The target is ribonuclease H from Ehrlichia chaffeensis.

Target sequence: MKDELNKVVIYTDGACSGNPGPGGWAAVLLFDDNEKTICGNDSDTTNNRMELTAVIEALKLLKVAYNVDLYTDSVYVKDGITLWIRKWKVNGWKTANKMPVKNLELWLELDSLANFHKVTWYWVRAHVGDLYNQKADMLARSQIVR

Starting antibody Fv, numbered sequentially along each chain: VH: QVQLQESGPGLVKPSETLSLTCTVSGFSYSITKDHWVRQAPGKGLEWLGVIDNSGKTTYNTPFTSRLTISVDTSKNQFSLKLSSVTAADTAVYYCARQLGLPLKHWGQGTLVTVSS VL: EIVLTQSPDFQSVTPKEKVTITCRASQSVEDFLHWYQQKPDQSPKLLIKHATSLESGIPSRFSGSGSGTDFTLTINSLEAEDAATYYCQQYYTDLLTFGQGTKLEIK

Backbone model:
């Protein structure tokens, strides 16, 4: 029989001043009856690392498996989840040049969390105008420490 | 737990204003998006419009001149006013709350009949 | 305006059959398409979100497929309680639209 998991809607965003440079990340989690926000920073990072960190920290916050609807505007996260991870699992997490994939430690953690939960990925588009994605963006930018 | 409840008069005379309120309970979100959808007897679902908790609205094109949606965040309520009604506006009116992209939570609906 | 056209409008079906309902969009909505079930005298209920994702609590006999302009809702062994009207809905633009509905009745 199928287990009925608790539900959560998550919005994530990452930001960086410079690339590399100081960065911030944020996630907004919407549970059935309440809203929770988490955020953090890194003094020397990239946009892509902050986007990954936001997703990872949001999923890590969940102590048991959830049915997760996860919203992000990160093309990097989208391409990793929909295209690259399948290839990386087959080829031992290497690029075509046989070098370890960039941000490997974050990708390994994300893959583990995405398999632990039931995650549906939503790629935010400009036409939708999602206010919670804007909130996550503002929070991520607010975490940048110069 | 999460509940939406429509309230308002079930009978409205032609040319008058249809007025409904939706009361939402069981949530504590900083951002809300709330919709009105109607269904004429025996017909399909018709989207009327949406309001967020800042008061920004988007209305379905045929209704832009007659429809006003408003929100009272202190009461956890949002409302519908549809002016100059005719028999064509007879329908079950639903309020619904968006969570993510889909309309996740729906009220039970209230029938409004436009008749003299 | 994005028009969603469902097919068929009506279908009389036998329990245990596989049932397929289609929804065609007048332009690409990517995967921003949802399916709702509405039983007689009830409000609509979210069934499938994001074209393919089954909402929590919905039986596994329901599934969704498709992207872009062509979408399918499948019921793999219809049960009597599935007699209802089914609506597709898009939120690709800020002008939300529903399909005209597909009514399923049990023979």
């Amino acid at each position: 029989m199928k287990d009925e998991l608790n539900k959560v809607v998550i919005y994530t965003d990452g930001a960086c001043s410079g690339n590399p440079g100081p960065g911030g990340w944020a996630a907004v989690l919407l549970f059935d009856d309440n809203e929770k926000t988490i955020c953090g920073n890194d003094s020397d990072t990239t946009n892509n690392r902050m986007e990954l960190t936001a997703v990872i920290e949001a999923l890590k916050l969940l102590k048991v498996a959830y049915n997760v609807d996860l919203y992000t505007d990160s093309v990097y996260v989208k391409d990793g989840i929909t295209l690259w991870i399948r290839k990386w699992k087959v080829n031992g997490w290497k690029t075509a040049n046989k070098m370890p994939v960039k941000n490997l430690e974050l990708w390994l953690e994300l893959d583990s969390l995405a398999n632990f939960h039931k995650v549906t990925w939503y790629w935010v588009r400009a036409h939708v105008g999602d206010l919670y994605n804007q909130k996550a963006d503002m929070l991520a930018r607010s975490q940048i420490v110069r | 737990q999460v509940q939406l409840q429509e309230s308002g008069p079930g009978l409205v005379k032609p040319s008058e204003t249809l007025s409904l309120t939706c009361t939402v309970s069981g949530f504590s979100y900083s951002i809300t998006k709330d919709h009105w959808v109607r269904q004429a007897p025996g017909k399909g679902l018709e989207w009327l419009g949406v309001i967020d908790n800042s008061g920004k609205t988007t209305y379905n094109t045929p209704f832009t001149s007659r429809l006003t949606i408003s929100v009272d965040t202190s009461k956890n309520q949002f409302s519908l006013k549809l002016s100059s009604v005719t028999a064509a506006d007879t329908a079950v009116y639903y309020c619904a709350r968006q969570l993510g992209l889909p309309l996740k939570h729906w009220g039970q609906g209230t029938l409004v009949t436009v008749s003299s | 305006e994005i028009v969603l056209t469902q097919s068929p409008d009506f279908q009389s079906v036998t329990p245990k059959e596989k049932v397929t309902i289609t929804c065609r969009a007048s332009q690409s909505v990517e995967d921003f398409l949802h399916w709702y079930q509405q039983k007689p005298d009830q409000s609509p209920k979210l069934l499938i979100k994001h074209a393919t994702s089954l909402e929590s609590g919905i039986p596994s006999r329901f599934s969704g497929s498709g992207s872009g302009t062509d979408f399918t809702l499948t019921i793999n062994s219809l049960e009597a309680e599935d007699a209802a009207t089914y609506y597709c809905q898009q939120y690709y633009t800020d002008l939300l639209t529903f399909g005209q509905g597909t009514k399923l009745e049990i023979k």

All structures and binding effects here are computed predictions, not experimental measurements.

What happens with H:Leu101Gly in the heavy chain and L:Phe32Tyr in the light chain? H:Leu101, in CDR-H3, rests against the target's Tyr71 and hydrogen-bonds to it through its backbone, while L:Phe32, in CDR-L1, lies against the target's Arg125.

Predicted binding is improved, and this mutant becomes the parent sequence. L:Tyr32 hydrogen-bonds to the Arg125 backbone, while H:Gly101 makes no lasting contact. In CDR-H1, H:Phe27 settles against target residues Asp33, Asn34 and Glu35, as H:Ser28 and H:Tyr29 give up contacts with Asp32 through Asn34. The added hydroxyl is a plausible cause, but the two changes cannot be separated.

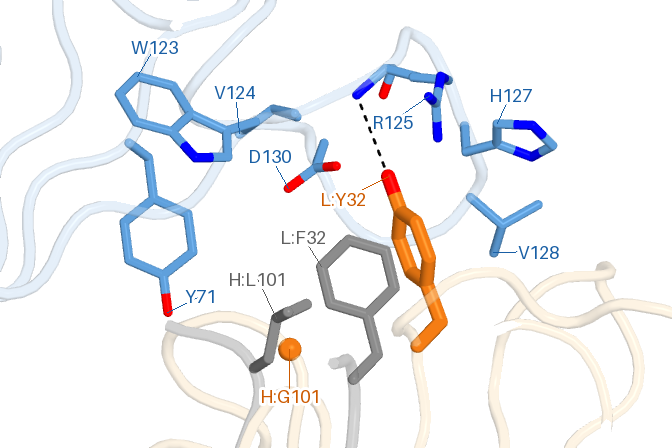
L:Phe32Tyr and H:Leu101Gly near Arg125 and Tyr71, with old side chains gray, new ones orange and target residues blue. The close-ups each come from a single predicted structure, whose polar contacts are dashed; a bond that most other predictions lack is treated as absent in the text.

How does H:Ile31Pro with L:Tyr91Ser fare? H:Ile31, in CDR-H1, sits against Leu131, Tyr132 and Lys135 on a target helix, and its backbone hydrogen-bonds to Tyr132. L:Tyr91, in CDR-L3, grazes the target's Val128.

This pair is expected to hurt badly, and no reliable bound structure emerges. Proline restricts the backbone and removes its NH, which could disrupt the bond to Tyr132, though the serine may contribute.

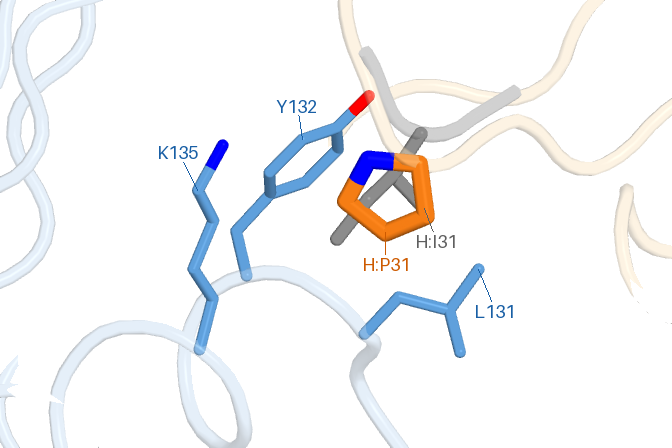
H:Ile31Pro beside target Leu131, Tyr132 and Lys135.

What about L:Ser56Lys with L:Tyr91Leu? L:Ser56, in CDR-L2, touches the target's Lys7, and L:Tyr91 has only its light contact with Val128.

Predicted binding is reduced. L:Lys56 still touches Lys7, and L:Leu91 has no consistent partner. Neighboring positive charges may be unfavorable, but losing the aromatic ring could also matter.

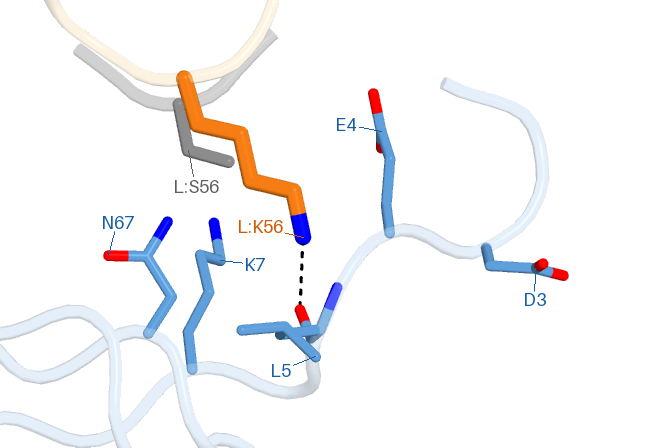
L:Ser56Lys near target Lys7, Asp3 and Glu4.

What does H:Ser30His do alone? H:Ser30, in CDR-H1, hydrogen-bonds to the target's Glu35, Tyr132 and Lys135 through its side chain, and to the first two through its backbone.

Predicted binding is greatly reduced, and the antibody cannot be placed with confidence. An imidazole ring is probably too bulky for a site where a small hydroxyl serves several partners.

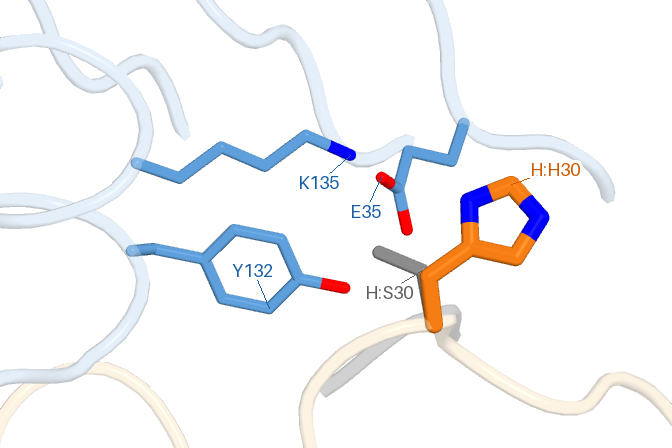
H:Ser30His among target Glu35, Tyr132 and Lys135.

How does H:Ser30Glu, which puts an acid into the same hydrogen-bond network, compare with the parent sequence?

It is expected to hurt, though less than histidine. H:Glu30 keeps the backbone bonds and forms a salt bridge with Lys135, but sits close to the negatively charged Glu35. Repulsion and the loss of the hydroxyl's bonds likely outweigh the new ion pair.

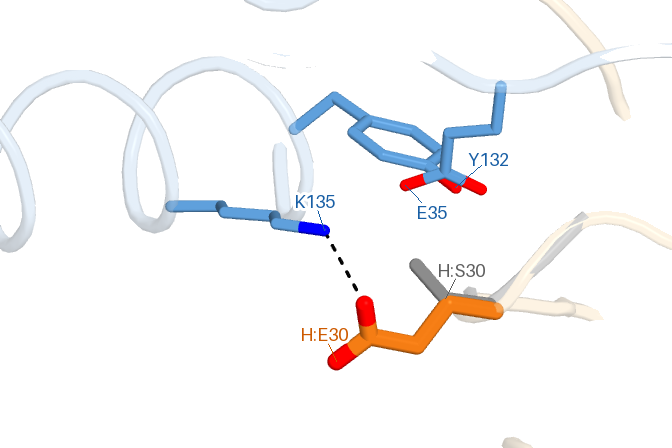
H:Ser30Glu among target Glu35, Tyr132 and Lys135.

What follows from H:Ile31Trp with L:Ser56Asn? The isoleucine leans on the target helix at Leu131, Tyr132 and Lys135, and the serine on Lys7.

Predicted binding is sharply reduced, leaving no dependable model of the complex. Tryptophan may be too large to sit against the helix without displacing CDR-H1, although an effect of the asparagine cannot be excluded.

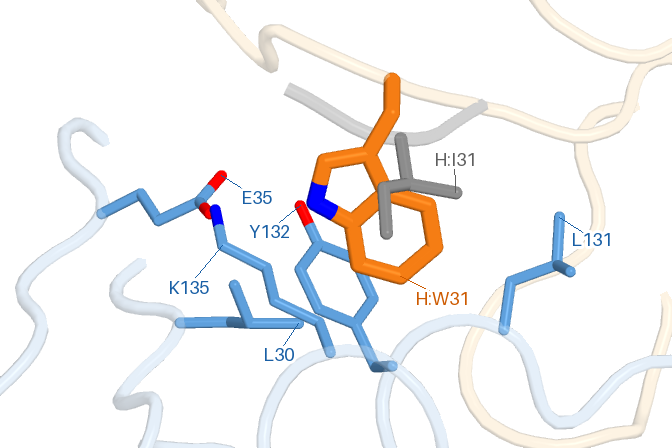
H:Ile31Trp laid onto the parent's pose, near target Leu30, Glu35, Leu131, Tyr132 and Lys135.

And if H:Ile31Leu is paired with H:Pro102Tyr? The first replaces the same helix-facing isoleucine, and the second a CDR-H3 proline with no stable target contact.

The pair is expected to help, and both changes enter the parent sequence. H:Leu31 keeps the isoleucine's contacts, and H:Tyr102 just reaches Tyr71. H:Phe27 loses touch with Glu35, and H:Gly100 loses a backbone hydrogen bond to Tyr71. Leucine may fit the helix better, or replacing proline may relax CDR-H3, but the contacts do not explain the gain.

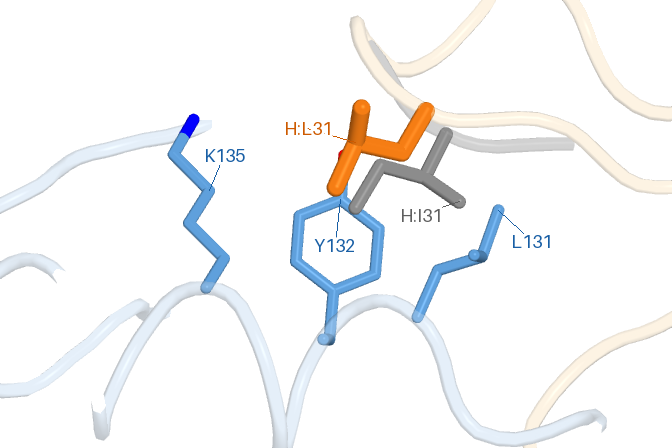
H:Ile31Leu beside target Leu131, Tyr132 and Lys135.

What is the effect of H:Tyr29Ser? This CDR-H1 tyrosine nestles against the target's Leu30, Phe31 and Tyr132 and hydrogen-bonds to the Phe31 backbone.

The change is expected to hurt severely, and the binding geometry becomes uncertain. Serine keeps a hydroxyl, but probably lacks both the reach for that bond and the surface to cover these hydrophobic neighbors.

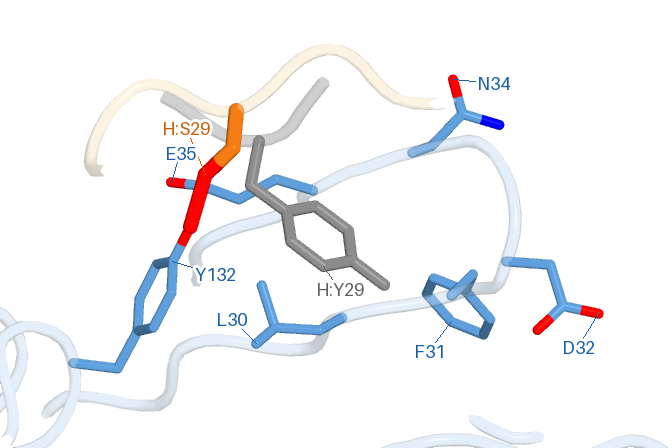
H:Tyr29Ser near target Leu30, Phe31 and Tyr132.

How do H:Thr32Tyr and L:Tyr91His do together? H:Thr32, in CDR-H1, brushes Leu131, and in the current parent sequence the backbone of L:Tyr91 hydrogen-bonds to the target's His127.

Predicted binding is reduced. H:Tyr32 still only brushes Leu131, while L:His91 loses the bond and grazes Gly129. Elsewhere, L:Lys49 gains contact with Tyr122, and L:His50 loses a hydrogen bond to Tyr71. The lost bonds may matter, but this mutant alone cannot show which change is responsible.

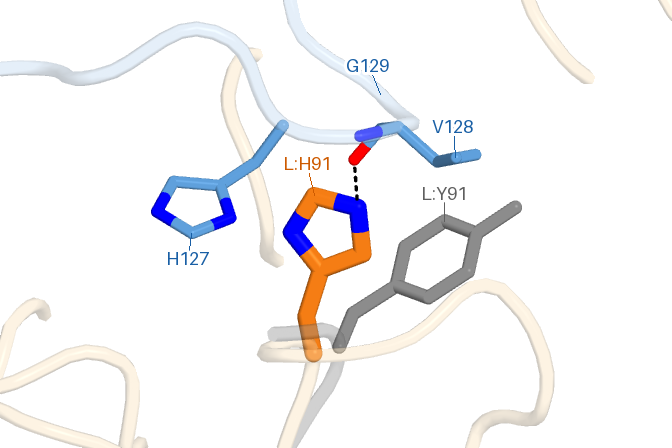
L:Tyr91His near target His127, Val128 and Gly129.

What does L:Tyr91His do by itself, again replacing the residue whose backbone bonds to His127?

Predicted binding is essentially unchanged, and the parent sequence is kept. L:His91 loses the bond and only skims Val128, so that bond seems dispensable. This points to H:Thr32Tyr, alone or in combination, as the liability in the previous mutant.

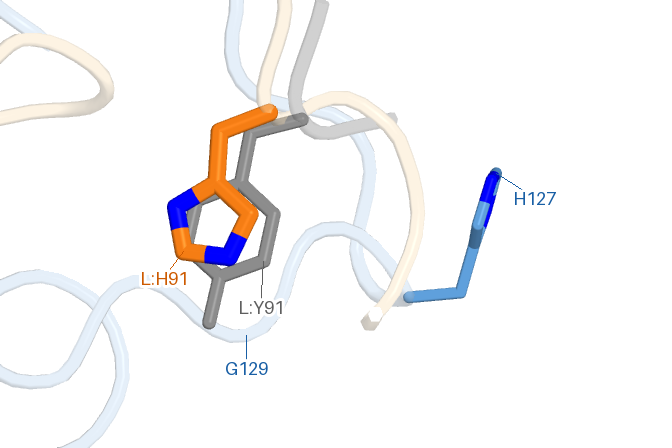
L:Tyr91His near target His127 and Gly129.

What comes of the charge reversal H:Lys33Glu together with H:Asn53Ser? H:Lys33, in CDR-H1, lies against Gly129 and Leu131, and H:Asn53, in CDR-H2, scarcely reaches Leu131.

The pair is expected to be about neutral and is not carried forward. H:Glu33 touches the same residues as the lysine, while H:Ser53 makes no lasting contact. Packing thus seems to matter more than charge at H:33.

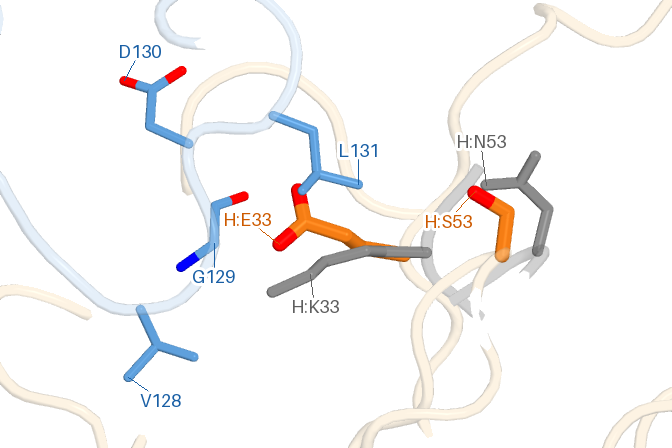
H:Lys33Glu and H:Asn53Ser near target Gly129, Asp130 and Leu131.

Where does H:Thr32Ile with L:Tyr91Thr rank? The old residues supply the faint Leu131 contact and the backbone bond to His127, respectively.

This mutant has reduced predicted binding. H:Ile32 remains marginal to Leu131, and L:Thr91 trades the bond for a slight touch on Val128, while L:Tyr92 gains contact with His127. A larger, more hydrophobic residue at H:32 may again be unfavorable, or L:91 may need a ring; the contacts do not settle it.

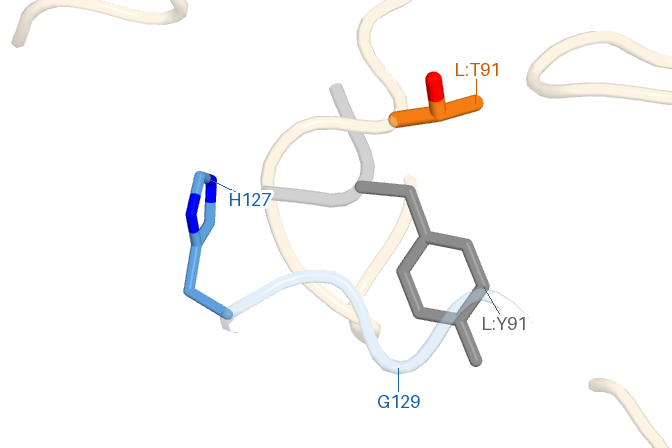
L:Tyr91Thr near target His127 and Gly129.

What if H:Tyr29Thr is combined with H:Lys33Val? The tyrosine covers Leu30, Phe31 and Tyr132 and bonds to the Phe31 backbone, while the lysine touches Gly129 and Leu131.

Predicted binding is greatly reduced, with no trustworthy placement on the target. Since serine at H:29 is similarly damaging alone, losing the tyrosine is the likelier cause, though the valine is not tested separately.

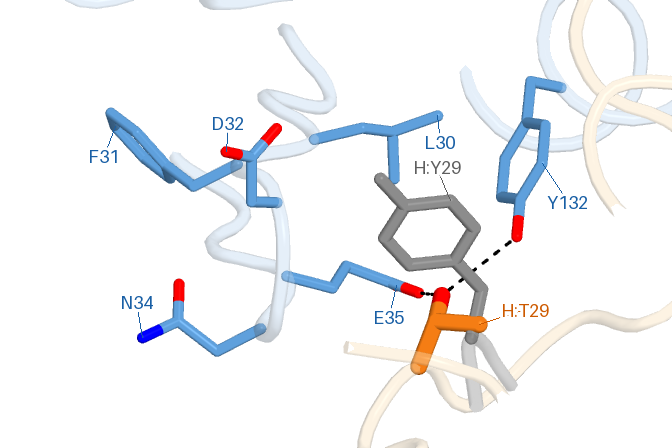
H:Tyr29Thr near target Leu30, Phe31 and Tyr132.

How does H:Gly100Ala fare? This CDR-H3 glycine makes only glancing contact with the target's Tyr11 and Tyr71.

Predicted binding is improved, and the change joins the parent sequence. H:Ala100 rests against Tyr71. Its methyl group probably fills a small gap beside the ring and may also steady the loop.

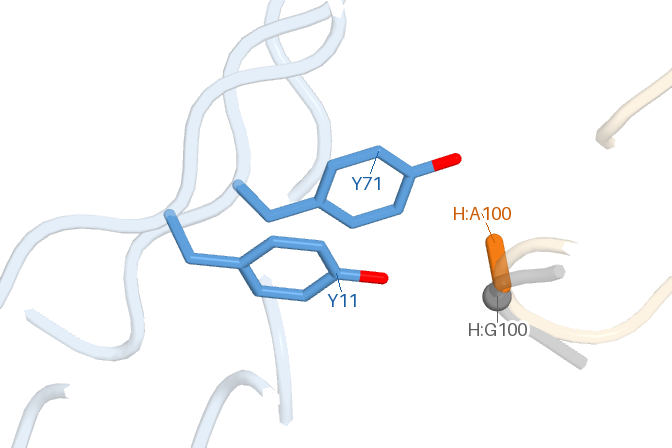
H:Gly100Ala beside target Tyr11 and Tyr71.

The best design of the series carries H:Ile31Leu, H:Gly100Ala, H:Leu101Gly, H:Pro102Tyr and L:Phe32Tyr, and its predicted binding is greatly improved over the start, with a confidently modelled interface.

Final sequence: VH: QVQLQESGPGLVKPSETLSLTCTVSGFSYSLTKDHWVRQAPGKGLEWLGVIDNSGKTTYNTPFTSRLTISVDTSKNQFSLKLSSVTAADTAVYYCARQLAGYLKHWGQGTLVTVSS VL: EIVLTQSPDFQSVTPKEKVTITCRASQSVEDYLHWYQQKPDQSPKLLIKHATSLESGIPSRFSGSGSGTDFTLTINSLEAEDAATYYCQQYYTDLLTFGQGTKLEIK

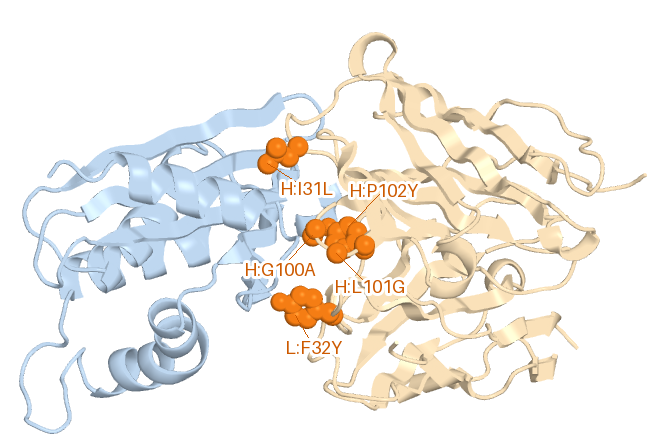
The final complex, with the target pale blue, the antibody pale orange and side chains that differ from the start as orange spheres.

Against this target, the predictions favor a CDR-H1 that bridges the strands around Leu30 and Glu35 and the helix bearing Leu131, Tyr132 and Lys135. That means tyrosine at H:29, a small hydrogen-bonding serine at H:30 and a medium aliphatic residue such as leucine at H:31. They also favor alanine at H:100 against Tyr71 and, on evidence from paired changes only, glycine at H:101, tyrosine at H:102 and a tyrosine at L:32 that bonds to the Arg125 backbone. Salt bridges from L:Glu30 to Arg125 and from L:Lys49 to Asp69 support the modelled interface but are untested.

Histidine at L:91 and glutamate at H:33 appear tolerated. The predictions argue against small residues at H:29 and against bulk or negative charge at H:30. Less certainly, since each comes with another change, they disfavor proline or tryptophan at H:31, larger residues at H:32, nonaromatic residues at L:91 and a lysine at L:56 facing Lys7.